Researcher: The target is an ECF sigma factor, or possibly one domain of it: MVSTANGIKGTSDNYDLAYSSSKELFTSCLEARERWFQTRERVNAYKLTEGAKTQKFNESVSSTKDPDTMRTVDIRLMLEEDEKRAANAYDKLKETCEYVLYGRNGDSGLSSLVGEDAANIIKFHYIHGMTYEQTASVLCMSIASIFKYARIACETCDTYGLQRVAAGQGIANA

The starting design is a 78-residue minibinder: SDLEEYIEKLEEFLEEFLEYLEEREGGEAVVEADILVKPGDKPSVIIITKNGKVIQIKKPPEDVEDYDEIFDDIILGN

The predicted pose of the binder on its target:
């Protein structure tokens, strides 16, 4: 019984599956990715402003007591910490979604219940942030099929529950 | 077996390509990379850039010159 090594794989893989629906989980992952991108953009935009500020300072600014300089350093650090938190939140949700899609060892989960096409749609759209159009193009599927299989995936998760789906249980294969 | 071997080949390519990107300071341009396994088709590598561009690599190149073409697509992304 190899699942005895469960402690080895499960030690860092304690997944929070307490969601009211699968779509809530999947949407949370996509939103976390979008929040991470927004925080990353704020850091980048702030760094560009620091460069422009330096140029204008050389132009015509008298150097005086400048509380904005101290506040600028605090703001940069806060933006960078916010990005780090957002990235970590996304990583955790991504790992949770991957667990639901494929199981602990990659050979179970939603993909084993409803097939690879449905699992790929959830993965590329909700985890990787591809649009439905991009996902359809990559998978060579119509938009109508994308929506159909995404619905089937979510309905399957909601019928059996996320933990049973991750384990590949609840299939009438037996 | 043949499918699993091909997937391993793609994983090796992806690992090498990400190292190549790091050496050329292009690693920041890639947000996500994964393997697509699709029924009835060969697996492929999917690369997603920070600008939202999706690059699909169905046949991994073995020559560094072909890495440069993929790198240019990533850096020059729309």
């Amino acid at each position: 019984m190899v699942s005895t090594a469960n402690g080895i794989k499960g030690t860092s893989d304690n997944y929070d599956l307490a969601y009211s629906s699968s779509k809530e989980l999947f949407t949370s992952c996509l939103e976390a990715r979008e929040r991470w991108f927004q925080t990353r953009e704020r850091v980048n935009a702030y760094k560009l402003t620091e460069g422009a500020k330096t140029q204008k300072f050389n132009e015509s600014v008298s150097s005086t007591k400048d509380p904005d300089t101290m506040r600028t350093v605090d703001i940069r650090l806060m933006l960078e910490e916010d990005e780090k938190r957002a990235a970590n939140a996304y990583d955790k949700l991504k790992e949770t979604c991957e667990y639901v899609l494929y199981g602990r060892n990659g050979d179970s989960g939603l993909s084993s219940l409803v097939g690879e096409d449905a699992a790929n749609i959830i993965k590329f759209h909700y985890i990787h942030g591809m649009t439905y159009e991009q996902t359809a193009s990559v998978l060579c599927m119509s938009i109508a099929s994308i929506f159909k299989y995404a619905r089937i995936a979510c309905e399957t998760c909601d019928t059996y529950g996320l933990q049973r789906v991750a384990a590949g249980q609840g299939i009438a294969n037996a | 077996s043949d499918l699993e071997e091909y997937i391993e080949k793609l994983e090796e390519f992806l690992e090498e390509f990400l190292e190549y990107l790091e050496e050329r300071e292009g690693g920041e341009a890639v947000v996500e990379a994964d393997i697509l396994v699709k029924p009835g088709d060969k697996p492929s590598v999917i690369i997603i850039t920070k600008n939202g561009k999706v690059i699909q690599i169905k046949k991994p190149p073995e020559d560094v010159e072909d890495y440069d073409e993929i790198f240019d697509d990533i850096i020059l992304g729309n």

Where do they meet?

Modeller: On a mostly helical face of the target. The binder's strands cover a hydrophobic patch formed by target Phe124, Met130, Val138 and Leu139. Binder Glu32 and Asp34 reach toward target Lys94, Lys123 and His128, while binder Val31 lies against target Trp36 and Phe37. Every structure and outcome here is computed, and none of these binders has been made or tested.

Researcher: The first candidate is D41L. Asp41 sits in a binder loop with no steady target contact. What happens?

Modeller: The predicted effect is positive, and this becomes the baseline. Leu41 packs against target Leu139 and Cys140, although binder Val37 loses its backbone hydrogen bond to target Asn120. Leucine probably extends the hydrophobic contact where a charged side chain offered little.

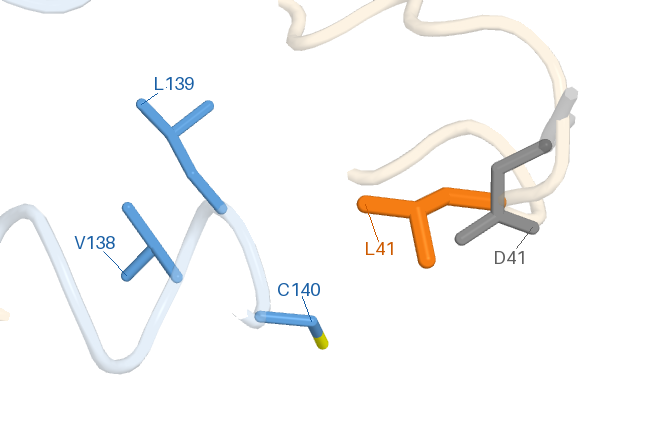
D41L beside target Val138, Leu139 and Cys140, with the old side chain gray, the new one orange and target residues blue. Each close-up shows one of several predicted models, with close polar atoms joined by dashes; some don't hold up in repeat predictions, and the text doesn't count them.

Researcher: How about E28Q, D34Y and K50L together? Glu28, in a loop, hydrogen-bonds through its backbone to target Arg40. Asp34, on strand 1, forms a salt bridge with target Lys123 and a hydrogen bond with His128. Lys50, in a loop, has no steady partner.

Modeller: That candidate scores far below the baseline. Tyr34 packs on target Lys123, Phe124 and His128 and keeps the hydrogen bond, but the salt bridge is gone. Leu50 meets target Trp36, Gln28 has no lasting contact, and the binder shifts. This result alone cannot single out one mutation.

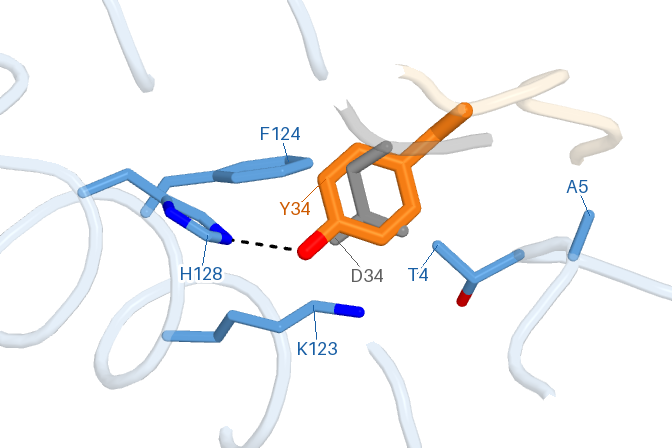
D34Y with target Lys123, Phe124 and His128.

Researcher: And E28D, shortening the residue whose backbone bonds to target Arg40?

Modeller: It is computed to be unfavorable. Asp28 packs against Arg40 and forms a salt bridge with it, but the backbone hydrogen bond disappears. That bond may position the loop in a way the new charge pair cannot.

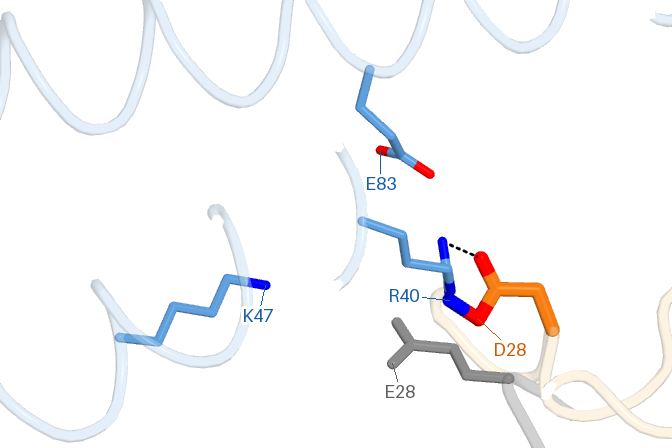
E28D with target Arg40, Lys47 and Glu83.

Researcher: What about Q56L? Gln56, on strand 3, rests against target Val138.

Modeller: It scores about level with the baseline and is not kept. Leu56 still touches Val138, but the binder shifts. Its contacts with target Arg40, Phe37 and Tyr90 are lost, while binder Glu32 gains a salt bridge to target Lys123 and approaches the like-charged Glu98. Gains and losses may roughly cancel.

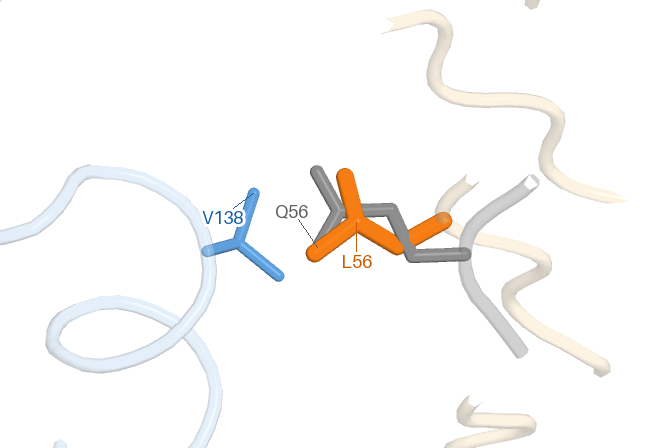
Q56L beside target Val138.

Researcher: Take D34G, K38S and K50R. Asp34 holds target Lys123 and His128. Lys38, in a loop, pairs with target Asp117 and hydrogen-bonds to the backbone of Leu139. Lys50 has no steady contact.

Modeller: This candidate is far less likely to bind, by the model, and has no reliable bound arrangement. Removing the charged partners of Lys123 and Asp117 is a plausible cause, and glycine may also loosen the strand, but the effects cannot be separated.

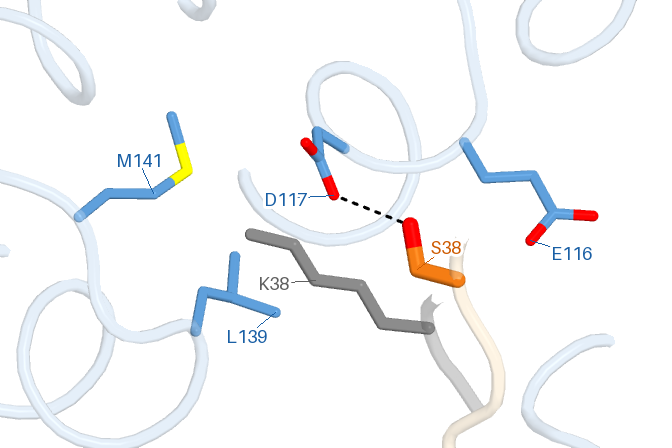
K38S with target Glu116, Asp117, Leu139 and Met141.

Researcher: What does D34Y do alone, replacing the aspartate that meets target Lys123 and His128?

Modeller: It scores far below the baseline, so it suffices for a large loss without E28Q or K50L. Tyrosine again packs on target Lys123, Phe124 and His128, and the binder shifts away from Phe37 and Tyr90. The ring keeps a hydrogen bond to His128 but cannot balance the lysine's charge, which suggests this spot suits a small acidic residue.

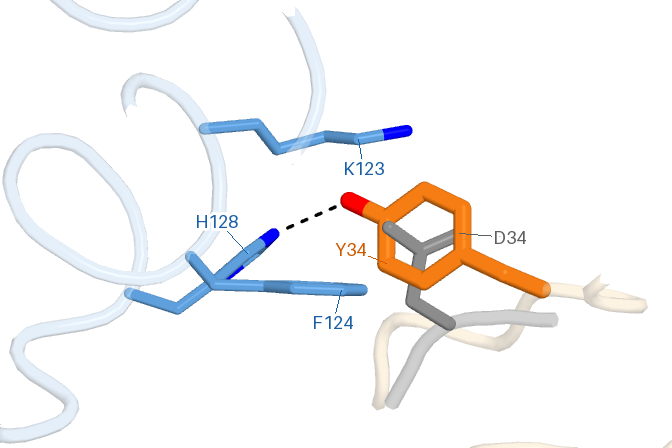
D34Y among target Lys123, Phe124 and His128.

Researcher: And I48K? Ile48, on strand 2, packs against target His128 and Met130.

Modeller: The predicted effect is strongly negative, with no trustworthy placement of the binder. Lysine presumably brings a charge into a spot that isoleucine fills with hydrocarbon, and shielding a charge from water is costly.

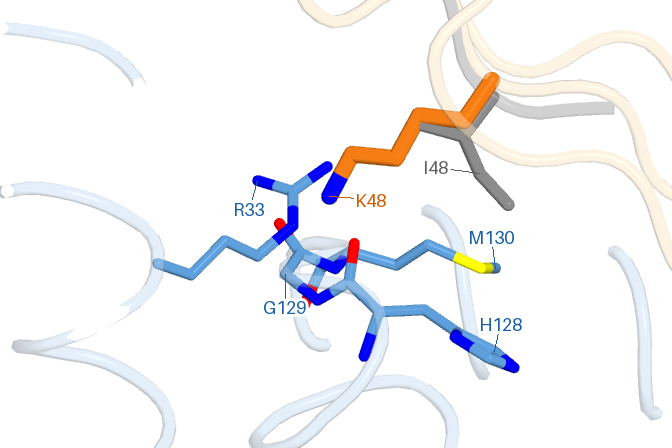
I48K laid onto the earlier design's pose, with target Arg33, His128 and Met130.

Researcher: Consider E32Y, V37R and Q56I. Glu32, on strand 1, hydrogen-bonds to target Tyr90 and His128 and pairs with Lys94. Val37, in a loop, only grazes target Glu116 and Asn120. Gln56 touches target Val138.

Modeller: The combination is computed to be unfavorable. The binder shifts, and Tyr32 lies against target Lys123, Phe124 and His128, while binder Asp34 loses its salt bridge. Arg37 finds no steady partner, and Ile56 stays on target Val138. Losing the acid at 32 may be responsible, but that mutation is not isolated.

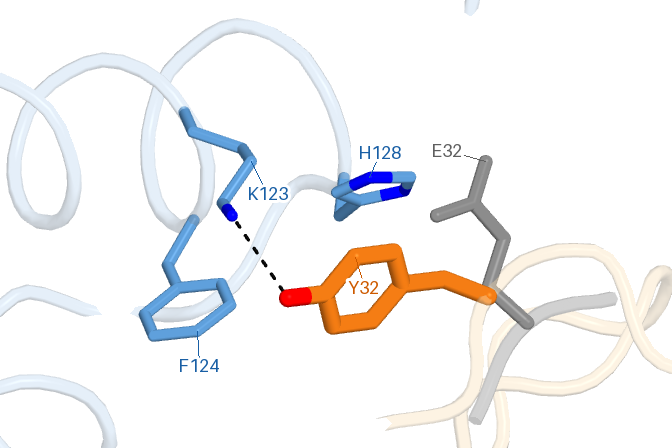
E32Y with target Lys123, Phe124 and His128, the old binder laid onto the new pose.

Researcher: What about A33E? Ala33, on strand 1, just brushes target Val2.

Modeller: The candidate is much less likely to bind, by the model, and no dependable pose emerges. So slight a contact does not explain this. Perhaps a larger, charged side chain cannot fit here without disturbing the strand that carries binder Glu32 and Asp34.

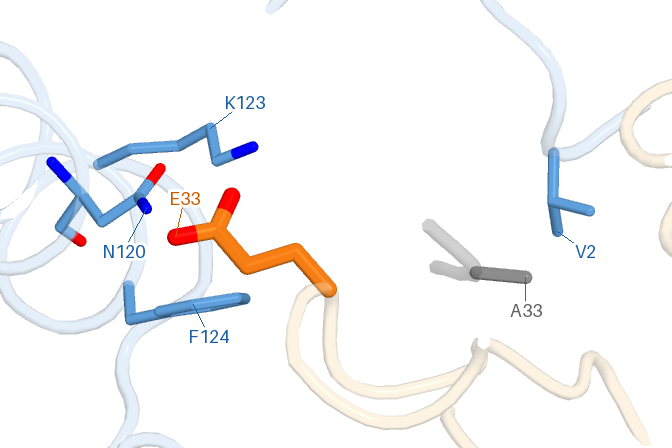
A33E laid onto the earlier design's pose, with target Val2, Asn120, Lys123 and Phe124.

Researcher: K50E reverses the charge of that loop lysine, which has no steady target contact. How does it fare?

Modeller: It scores above the baseline and is carried forward alongside D41L. Glu50 forms a salt bridge with target Arg40, and binder Asp34 gains packing on target Lys123. An acid likely suits the nearby arginine better than another positive charge does. Unlike E28D, this adds the charge pair while keeping binder Glu28's backbone bond.

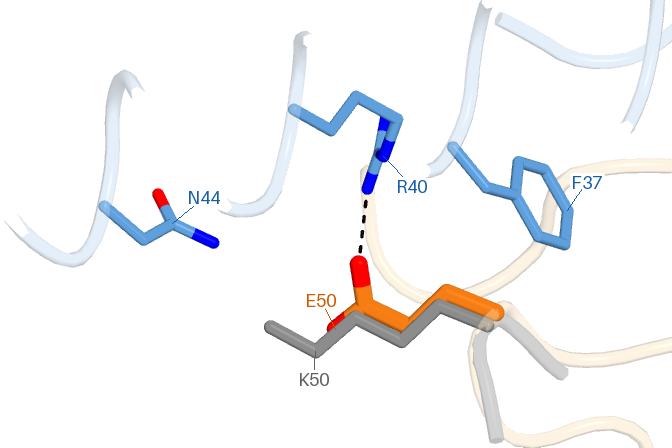
K50E with target Phe37, Arg40 and Asn44.

Researcher: Now E16D, L18F and E32D. Glu16 and Leu18, in helix 1, make no steady target contact. Glu32 engages target Tyr90, Lys94 and His128.

Modeller: The set is computed to be favorable, and all three join the baseline. Asp32 keeps the hydrogen bonds and salt bridge, and binder Val37 regains its backbone bond to target Asn120. Asp16 and Phe18 still have no steady target partners. The shorter acid might seat the strand better, but the helix mutations could act indirectly, so the credit stays with the set.

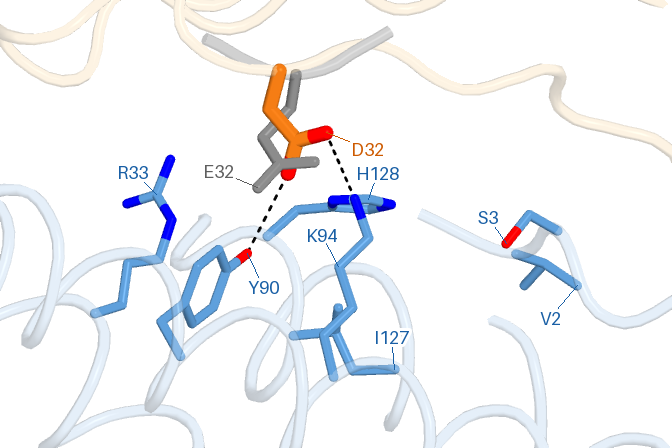
E32D with target Tyr90, Lys94 and His128.

Researcher: And P39D? In this baseline, Pro39 is a loop residue without a lasting target contact.

Modeller: The predicted effect is roughly neutral, so proline stays. Asp39 makes a backbone hydrogen bond to target Glu116, and binder Lys38 also packs against that residue. Placing one acid near another may offset those gains.

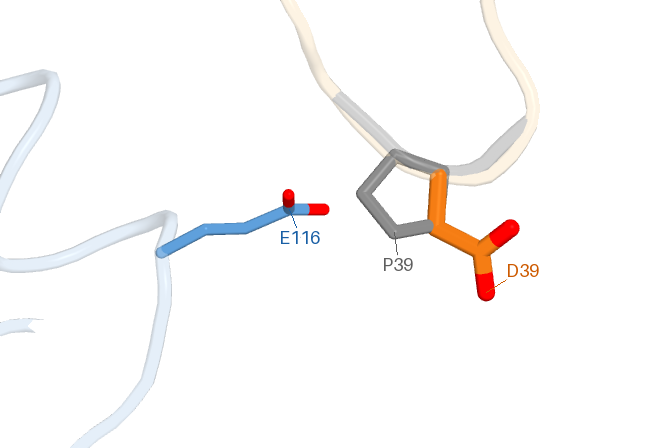
P39D beside target Glu116.

Researcher: What of V31K, L36F and E50K? On strand 1, Val31 packs on target Trp36 and Phe37, and Leu36 on target Phe124, Val138 and Leu139. Glu50 pairs with target Arg40.

Modeller: The candidate scores far below the baseline and cannot be placed with confidence. E50K undoes an earlier gain, but designs with Lys50 did have a pose, so it is probably not the whole cause. Lys31 may suit its aromatic neighbors poorly, and Phe36 may crowd the hydrophobic patch.

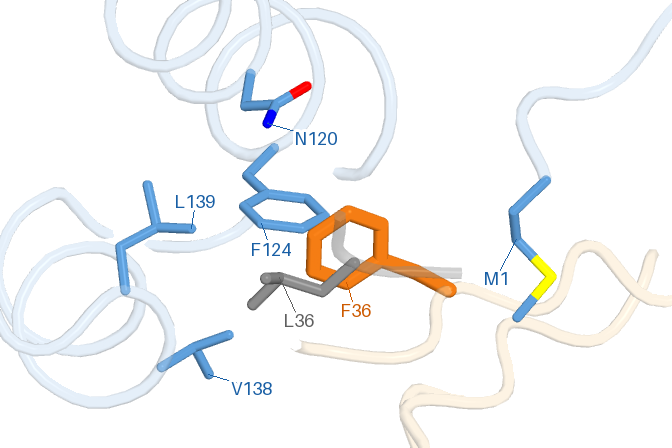
L36F with target Phe124, Val138 and Leu139.

Researcher: How about P39Y, at the loop proline with no steady contact?

Modeller: It is computed to be strongly unfavorable, leaving no convincing pose. The contacts offer no explanation. Aspartate is tolerated here, so proline itself is not essential.

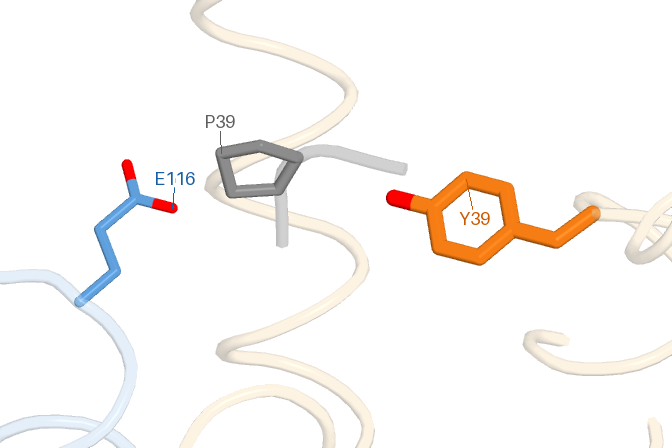
P39Y laid onto the earlier design's pose, near target Glu116.

Researcher: And P39N, replacing that same unengaged proline?

Modeller: The predicted effect is again strongly negative, with the binder's position unresolved. Asparagine is about the size of aspartate, so bulk cannot account for the pattern at 39, and the contacts do not either.

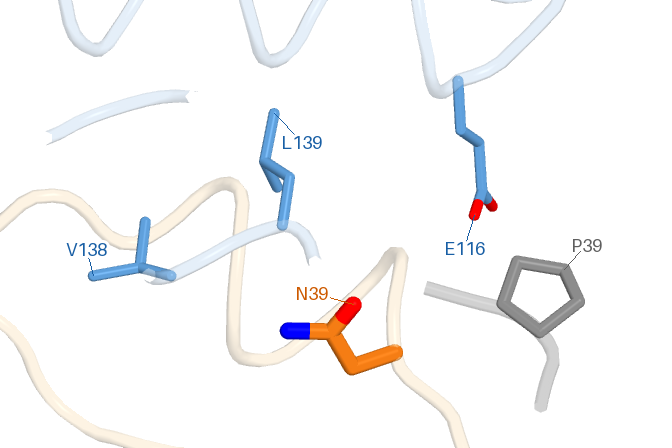
P39N laid onto the earlier design's pose, with target Glu116, Val138 and Leu139.

Researcher: Which design comes out best overall?

Modeller: The one carrying D41L, K50E, E16D, L18F and E32D. It scores far above the start, and its interface is predicted with confidence.

Its sequence is: SDLEEYIEKLEEFLEDFFEYLEEREGGEAVVDADILVKPGLKPSVIIITENGKVIQIKKPPEDVEDYDEIFDDIILGN

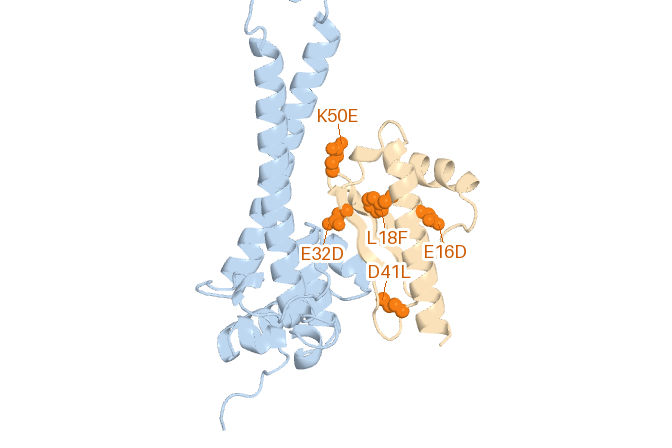
The final complex, with the target pale blue, the binder pale orange and side chains that differ from the start as orange spheres.

Researcher: So what does this target want from a binder?

Modeller: The predictions favor hydrophobic packing flanked by matched charges. Binder Leu36, Ile46, Ile48 and Val54 cover the target patch around Phe124, Met130, Val138 and Leu139. Leu41 extends that cover to target Cys140, and Val31 meets target Trp36 and Phe37. Ile46 and Val54 are never varied, so their roles are read from structure alone.

Acids are favored at binder positions 32, 34 and 50, facing target Lys94, Lys123 and Arg40 respectively, and the best design keeps Lys38 opposite target Asp117. It also retains backbone hydrogen bonds from binder Glu28, Val37 and Gly52 to target Arg40, Asn120 and Gln134.

The predictions argue against tyrosine at binder position 34, lysine at 48, glutamate at 33, aspartate at 28, and tyrosine or asparagine at 39. They favor new contacts, as at 41 and 50, that leave the existing charge pairs and hydrophobic core of the interface in place.